An isoleucine on a helix of the hydrogenase maturation factor HypA from Mobiluncus lay at the heart of the site addressed by this antibody Fv, with arginines nearby and a strand alongside. All structures and binding outcomes described here were predicted by computation, and none was measured.

Target sequence: MHELALARSIFRIADRAAAGRAVSTIYLDVGVLRQVVPDALDFAWGCMSRQSENLARSKLRINLVSAVITCEECGADTPIDDNLIFACATCNSTRYHVKTGEEFILTEMDVS

Starting design: VH: EVTLKESGPALVKPTQTLTLTCTFSGFSLKTTIVGLGWIRQPPGKALEWLANIDYKDKNRYNPSLKNRLTISKDTSKNQVVLTMTNMDPVDTATYYCARVLLFIIKVWGQGTMVTVSS VL: DIQMTQSPSSLSASVGDRVTITCLASEDLEELLAWYQQKPGKAPKLLIYAGDFFQSGVPSRFSGSGSGTDYTLTISSLQPEDFATYYCQQAYDEHVTFGGGTKVEIK

Predicted starting complex, target first:
């Protein structure tokens, strides 16, 4: 369900951007905190892309972007791993903002 | 590392032709579905789109300015050039180069201020 | 051409306030709309496009919503760095048009 909605959003942009040209590859930057399953998004794209002759043979190339937080107390950056502990590694503060890991970006598209 | 740098005159007299150059790096206008565009902003006013050019040399122009605008590219120099004829004081604005995907402005240059006065 | 009517043209708010900015399009955009932030003396910066696409470093307090002709940018808890002018832009038609802008000022 979530990945199908995202595939629909990709389709809206990609189909119009193709403008009658066959697309081979669609490049995405996806932050890991978006909780997107890459295989599920690929499957949803296979279903969605069949609706356009220009996209029917296209593939997604998903670049997963690691999560990093910036401490609001000391300014240090802390990588967030699979443990999902959102606290500064330097000063243990839980006052932070997310620097990376929440992106969802269509970066470029190649024609075939 | 996408970069966009606008260059051109800071001062233009009424009726003259403005030529602006955008020098870019970090992407190709030959091999991907991307483009370059020009947007302007008069002091204290809203943004106004001028023109786009894509990797297959399709040019798109703001219809209200279409007869005054020409956009072209020189891929050997990584440059896109905007020409605007018959400049008037109302054309005084900051002019931005931009990287676009479809019609979405993904990256903006820092802009260059162009003043039109005698 | 597609006309974009943005409201309000300005607003005053305090840190921590919820801020809502509205864009009305003269035609159905099929959710192809972008939001930009511009600080004084700076170029605009893309925040969100097509509802689901977020640029790097855009705080989670920013969200875009809407469909058809009606679109909204929401800042759930305004921060000092959010005082800026915001623009919407339709990306549905090749003749790009912007909203008139919304200046968000400190109260």
């Amino acid at each position: 369900m979530h990945e199908l909605a995202l595939a629909r959003s990709i389709f809206r942009i990609a189909d119009r951007a193709a403008a009658g040209r066959a697309v081979s590859t669609i490049y995405l930057d996806v932050g890991v905190l978006r909780q997107v399953v890459p295989d599920a998004l690929d499957f949803a794209w296979g279903c969605m892309s069949r609706q356009s002759e220009n996209l029917a043979r296209s593939k997604l190339r998903i670049n997963l972007v690691s999560a990093v937080i910036t401490c609001e107390e000391c300014g240090a950056d802390t990588p967030i791993d699979d443990n999902l502990i959102f606290a500064c590694a330097t000063c243990n503060s839980t006052r932070y903002h997310v620097k990376t890991g929440e992106e969802f970006i269509l970066t470029e598209m190649d024609v075939s | 590392e996408v970069t966009l740098k606008e260059s051109g005159p800071a001062l233009v007299k009424p009726t003259q032709t403005l030529t602006l150059t955008c020098t870019f790096s970090g992407f190709s206008l030959k091999t991907t579905i991307v483009g370059l565009g020009w947007i302007r902003q008069p002091p204290g006013k809203a943004l106004e789109w001028l023109a786009n050019i894509d990797y297959k040399d399709k040019n798109r122009y703001n219809p209200s300015l279409k007869n005054r605008l020409t956009i072209s590219k020189d891929t050997s120099k990584n440059q896109v050039v905007l020409t605007m004829t018959n400049m008037d004081p109302v054309d005084t604005a900051t002019y931005y180069c931009a990287r676009v995907l479809l019609f979405i402005i993904k990256v903006w240059g820092q802009g260059t201020m162009v003043t039109v006065s005698s | 051409d597609i006309q974009m009517t943005q409201s309000p043209s300005s607003l005053s708010a305090s840190v921590g306030d919820r801020v809502t900015i509205t864009c009305l399009a003269s035609e159905d955009l099929e959710e192809l709309l972008a939001w930009y932030q511009q600080k004084p003396g700076k170029a605009p910066k893309l925040l969100i496009y097509a509802g689901d696409f977020f640029q790097s470093g855009v705080p989670s307090r920013f969200s875009g919503s809407g469909s058809g002709t009606d679109y909204t940018l929401t800042i759930s808890s305004l921060q000092p760095e959010d005082f800026a002018t915001y623009y919407c832009q339709q990306a549905y038609d090749e003749h790009v048009t912007f909203g008139g802008g919304t200046k968000v000022e400190i109260k």

The prefixes H: and L: mark the antibody's heavy and light chains, and residues without a prefix belong to the target. Numbering runs sequentially along each chain.

In the starting design, which served as the first lead, that isoleucine, I13, was surrounded by L:L32, L:Y49, L:A50 and L:F53. On the same helix, R12 formed a salt bridge with L:E31. The antibody also made hydrogen bonds to the target strand's backbone at F104, L106, T107 and M109. Each mutant was built on the current lead and compared with it.

The first mutant combined H:I104V with L:Y92K, and predicted binding deteriorated sharply. In CDR-L3, L:Y92 had rested against R16 and hydrogen-bonded to it through the backbone, while H:I104 in CDR-H3 had only grazed I13. The mutant could not be placed reliably, so its contacts were unknown. A lysine beside a positively charged arginine was a plausible problem, though the shortened heavy-chain residue could also have mattered.

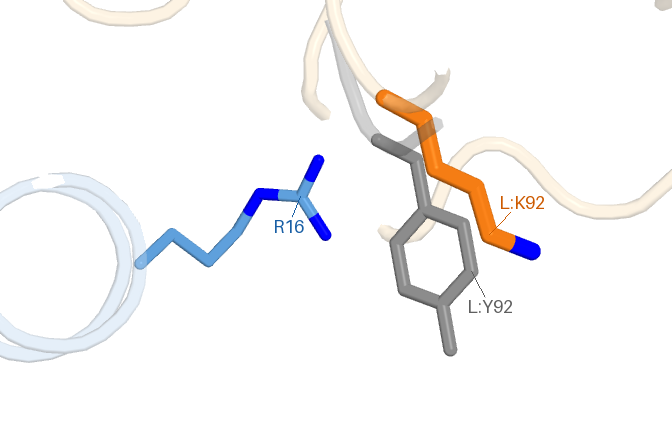
L:Y92K beside R16, with the old side chain in gray, the new one in orange and the target residue in blue. Dashes in these pictures mark polar contacts in a single prediction; the text goes by what most predictions agree on, which may be fewer bonds.

What L:Q55M and L:Y92F did was boost predicted binding greatly, making this mutant the current lead. In CDR-L2, glutamine had merely brushed E103 and I105, whereas methionine settled against I105, a natural pairing of nonpolar side chains. L:F92 preserved the packing and backbone bond with R16, so neither required the tyrosine hydroxyl. H:I33 and H:Y55 lost touch with V111. The methionine offered the likelier explanation for the gain, but neither change was tested alone.

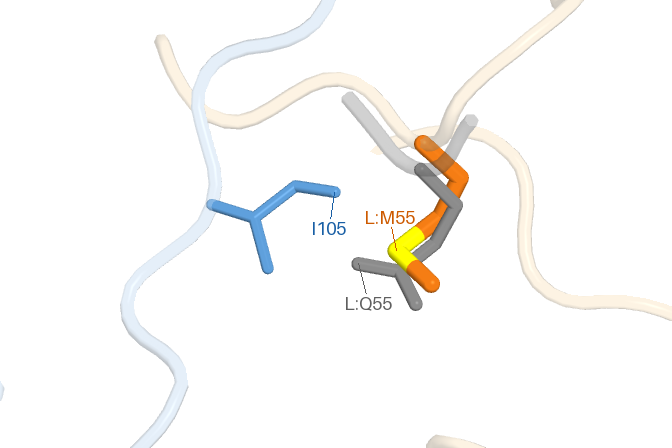
L:Q55M shown with target residue I105.

With L:Y49M and L:D93R, predicted binding went steeply downward, and no dependable arrangement emerged. The framework residue L:Y49 had both leaned on I13 and hydrogen-bonded to the L106 backbone, a double role that methionine is poorly equipped to fill. L:D93 in CDR-L3 had made no lasting contact, although reversing its charge may also have been unfavorable near an arginine-bearing helix.

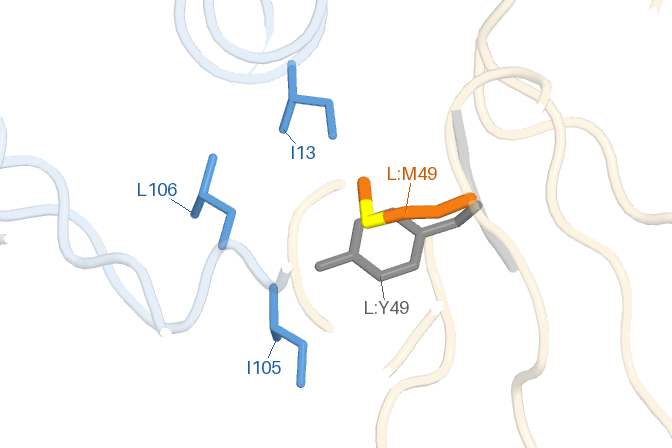
L:Y49M overlaid on the earlier design's pose, with I13, I105 and L106.

Given L:F53I and L:F54L, both in CDR-L2, the next mutant was expected to fall far short of the current lead. L:F53 had spanned S9, I10 and I13 on the helix and F104, I105 and L106 on the strand, while L:F54 bonded backbone to backbone with F104. Without a trustworthy model the cause remained uncertain, but isoleucine probably could not cover the same surface as a broad aromatic ring.

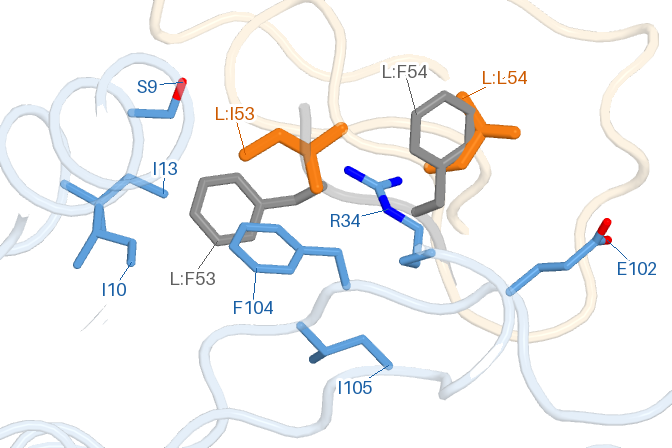
L:F53I and L:F54L overlaid on the earlier pose, with target residues including S9, I10, I13 and F104.

On introducing H:I33W and L:F54W, computed binding worsened severely, and the complex had no convincing geometry. H:I33 in CDR-H1 had nestled against A17 and M109, where tryptophan may have been too bulky. The other tryptophan could have disturbed the backbone bond between L:F54 and F104, since a large side chain can displace the main chain that carries it.

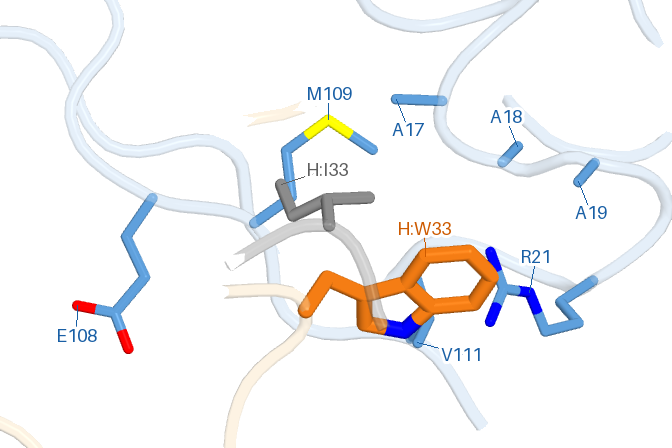
H:I33W overlaid on the earlier pose, with target residues including A17, R21, M109 and V111.

The effect of H:K106Y and L:D52V was to improve predicted binding, and both were carried forward. In CDR-H3, tyrosine kept the lysine's hydrogen bond to the L106 backbone and added packing against I105 and L106. In CDR-L2, valine gave up the aspartate's hydrogen bond to S9 but reached F104, while retaining contact with L6 and S9 and a backbone bond to R34. Both changes plausibly suited their largely hydrophobic surroundings. Elsewhere, H:I33 regained V111, H:L101 met E108, and H:R99 bonded to the T107 backbone.

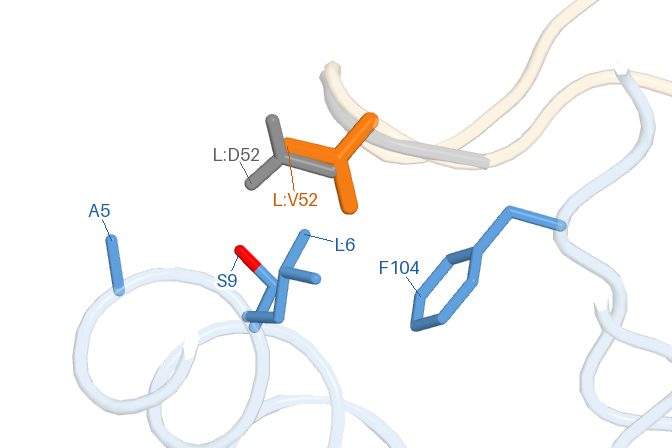
L:D52V shown with A5, L6, S9 and F104.

For H:R99L with L:F53K, the direction of predicted binding was sharply downward, with no reliable placement on the target. H:R99 in CDR-H3 had supplied the bond to T107 and a salt bridge with E108, neither of which a leucine side chain can make. The lysine, meanwhile, put a charge where L:F53 had lain among I10, I13 and F104. Either change could have been costly.

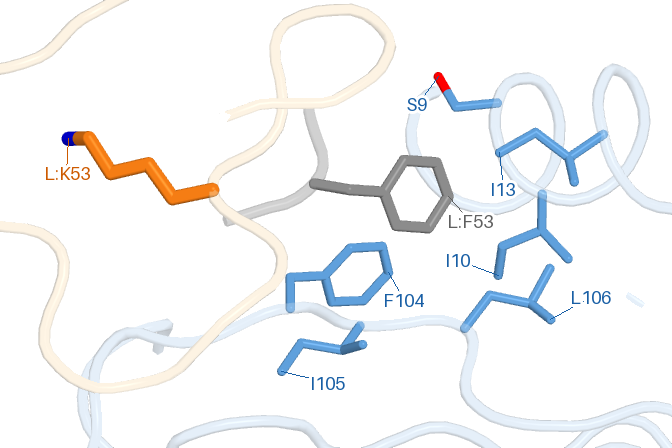
L:F53K overlaid on the earlier pose, with S9, I10, I13, F104, I105 and L106.

Carrying H:Y106F and L:F53L, a further mutant was expected to bind far less well than the current lead. Its position on the target was unresolved, leaving only the earlier contacts as a guide. Phenylalanine lacked the hydroxyl with which H:Y106 presumably bonded to the L106 backbone, and leucine offered less surface than L:F53 between helix and strand. Even conservative changes can remove the atoms that make a contact.

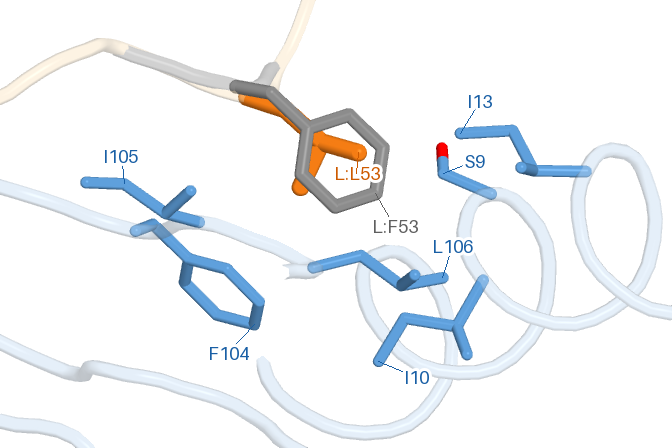
L:F53L shown with S9, I10, I13, F104, I105 and L106.

With H:T32S and L:F54L, modelled binding deteriorated greatly. In CDR-H1, serine formed a hydrogen bond to E108, which threonine had scarcely reached. L:L54 kept the backbone bond to F104 and touched E102. H:I33 gained R21 and H:V34 gained E108, while H:L101 lost E108 and L:F53 lost I105. These mixed shifts did not explain so large a drop.

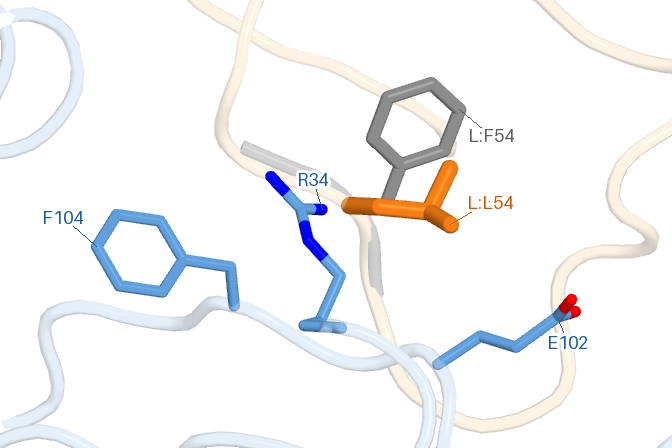
L:F54L shown with R34, E102 and F104.

What H:D54E and L:F54Y did was raise predicted binding, and this mutant became the current lead. In CDR-H2, aspartate had hardly reached R21 on a target loop, but glutamate, longer by a methylene group, formed a salt bridge with it. L:Y54 maintained the backbone bond to F104. The new charge pair may have outweighed the loss of H:Y55 packing against R21 and of the bridge between H:R99 and E108, although the tyrosine could have contributed too.

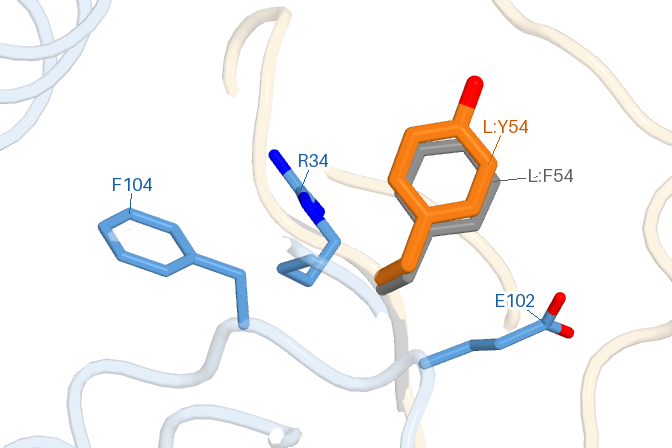
L:F54Y shown with R34, E102 and F104.

Pairing L:F53L with the reversion L:Y54F sent predicted binding steeply downward. Leucine held on to I13 and F104 but no longer reached S9, I10 or I105. Neighboring L:V52 also lost F104, and H:L101 lost E108. Because L:F54 kept its backbone bond and had been present in earlier leads, the missing L:F53 ring was the stronger suspect.

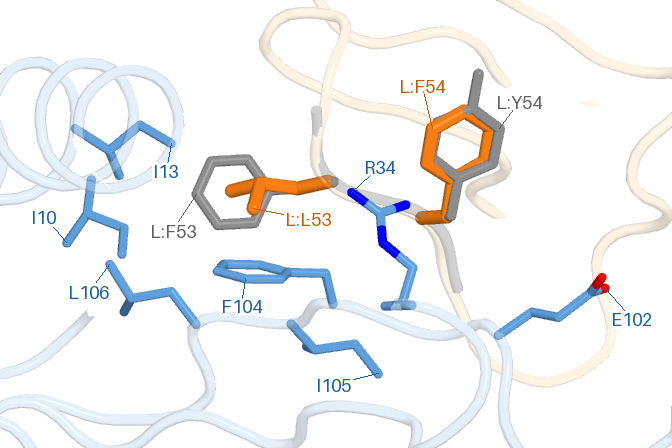
L:F53L and L:Y54F shown with target residues including I10, I13, R34, F104 and I105.

Given H:L102Q and L:Y49W, binding was expected to fall well below that of the current lead. In CDR-H3, glutamine stayed against I13 and A17 but lost R16, and it brought a polar amide to a nonpolar patch. Tryptophan still touched I13 but lacked the tyrosine's hydrogen bond to L106. Although H:Y106 gained packing with L106, L:L32 lost R12 and L:V52 lost L6 and F104, suggesting that the larger ring may have unsettled the light chain's fit.

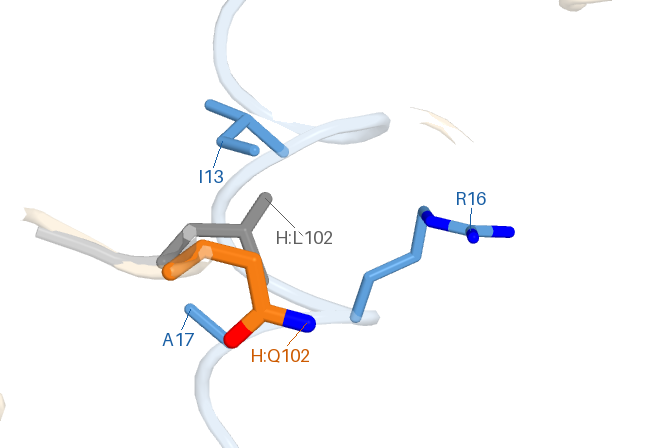
H:L102Q shown with I13, R16 and A17.

With H:L101Y and L:V52L, predicted binding weakened drastically, and no credible complex was obtained. H:L101 in CDR-H3 had lain against L106 and E108, and L:V52 against L6, S9 and F104. Both replacements were larger, so crowding at either position was a reasonable inference.

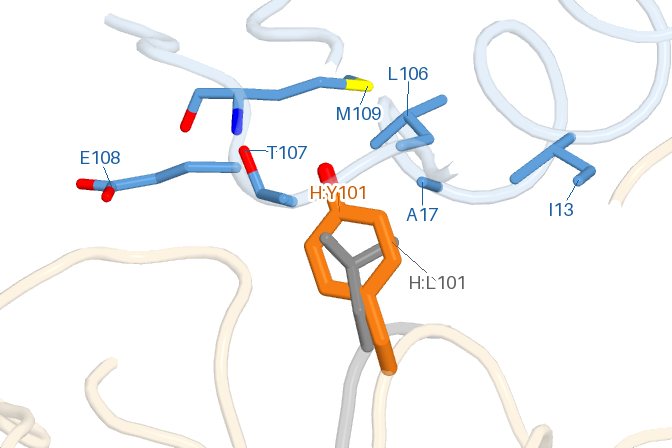
H:L101Y shown with I13, A17, L106, T107, E108 and M109.

The effect of H:T31Y and H:L101I was to leave predicted binding about where it was, so the current lead stayed. In CDR-H1, threonine had skimmed M109 and D110, whereas H:Y31 bonded backbone to backbone with V111. H:I101 kept L106 but gave up E108. H:T32 also gained a bond to the M109 backbone, and H:D57 met R21. Gains and losses may have cancelled, or each may have mattered little.

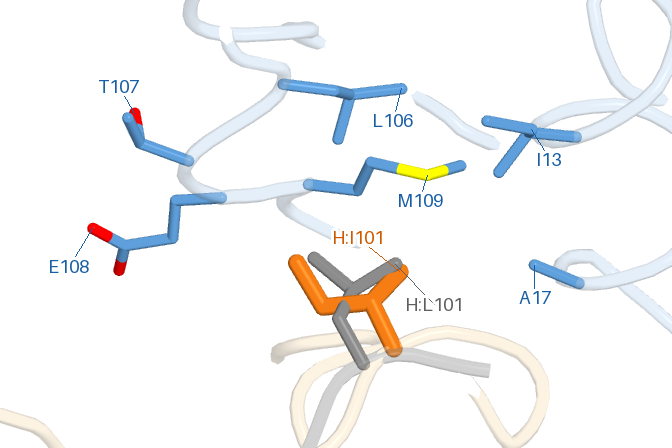
H:L101I shown with I13, A17, L106, T107, E108 and M109.

For L:L32W with L:V52Q, computed binding moved far downward. In CDR-L1, tryptophan added I13 to the leucine's contacts with R12 and R16. Glutamine retained L6 and the backbone bond to R34 but lost S9 and F104. New backbone bonds linked L:E30 to R12 and L:A91 to R16, and H:R99 again paired with E108. However, the L:E31 salt bridge with R12 disappeared, as did packing of H:L102 against I13 and H:L101 against E108. The additions apparently could not compensate for what was displaced.

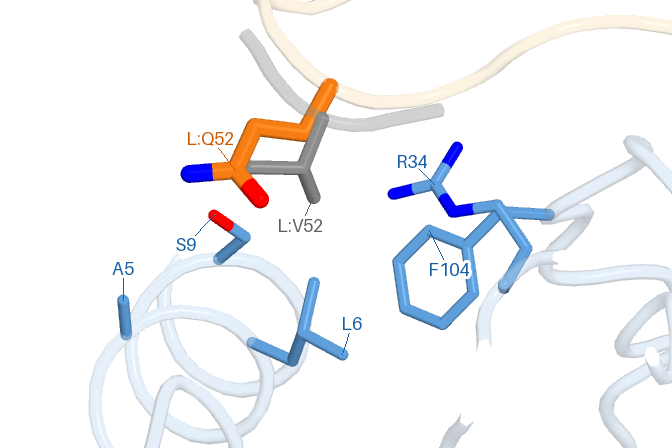
L:V52Q shown with A5, L6, S9, R34 and F104.

Bearing H:D57T and L:L32Y, another mutant was expected to trail the current lead by a wide margin. Tyrosine touched R12, I13 and R16 and bonded to the R12 backbone, and H:R99 gained its bridge with E108. Yet L:Y49 lost I13, L:V52 lost S9 and H:L101 lost E108. As with tryptophan, a ring in place of L:L32 may have disrupted nearby packing. In CDR-H2, threonine remained at the fringe of R21 but removed a possibly helpful negative charge.

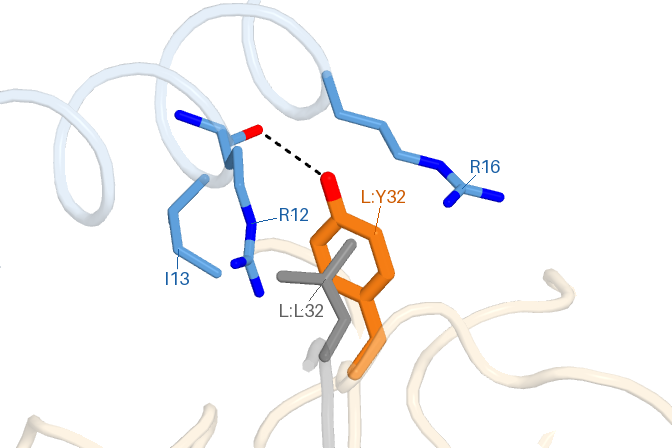
L:L32Y shown with R12, I13 and R16.

The best design overall carried H:D54E, H:K106Y, L:D52V, L:F54Y, L:Q55M and L:Y92F. It was predicted to bind far better than the starting design, and its interface was modelled with confidence.

Final design: VH: EVTLKESGPALVKPTQTLTLTCTFSGFSLKTTIVGLGWIRQPPGKALEWLANIEYKDKNRYNPSLKNRLTISKDTSKNQVVLTMTNMDPVDTATYYCARVLLFIIYVWGQGTMVTVSS VL: DIQMTQSPSSLSASVGDRVTITCLASEDLEELLAWYQQKPGKAPKLLIYAGVFYMSGVPSRFSGSGSGTDYTLTISSLQPEDFATYYCQQAFDEHVTFGGGTKVEIK

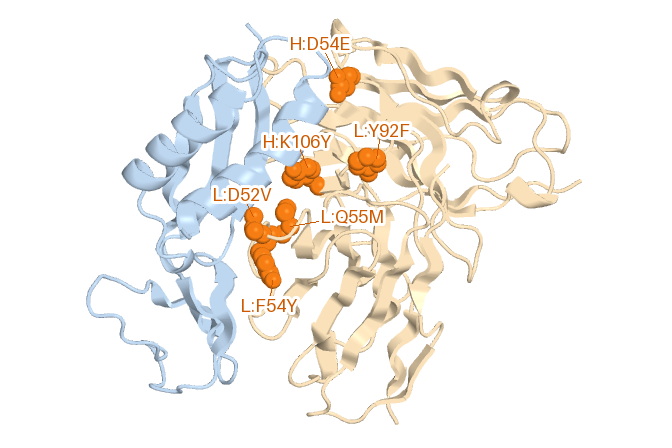
The whole final complex, with the target in pale blue, the antibody in pale orange and side chains that differ from the start as orange spheres.

The predictions favored a binder that covered the hydrophobic surface between the I13 helix and the strand from F104 to L106. Phenylalanine at L:53 spanned it, supported by a compact valine at L:52, methionine at L:55 and aliphatic residues at H:33, H:101 and H:102. Tyrosines at L:49 and H:106 combined packing with hydrogen bonds to the L106 backbone, while an aromatic residue at L:54 bonded through its main chain to F104. Around the edge, the favored design met R12 and R21 with glutamates at L:31 and H:54, and R16 with leucine at L:32 and an aromatic ring at L:92.

Because changes came in pairs, individual preferences remained inferences. With that caution, the predictions argued against replacing L:F53 or L:Y49, placing leucine at L:54, adding bulk at L:32, L:52, H:33 or H:101, burying polar groups in the nonpolar patch, and bringing positive charge near the target's arginines.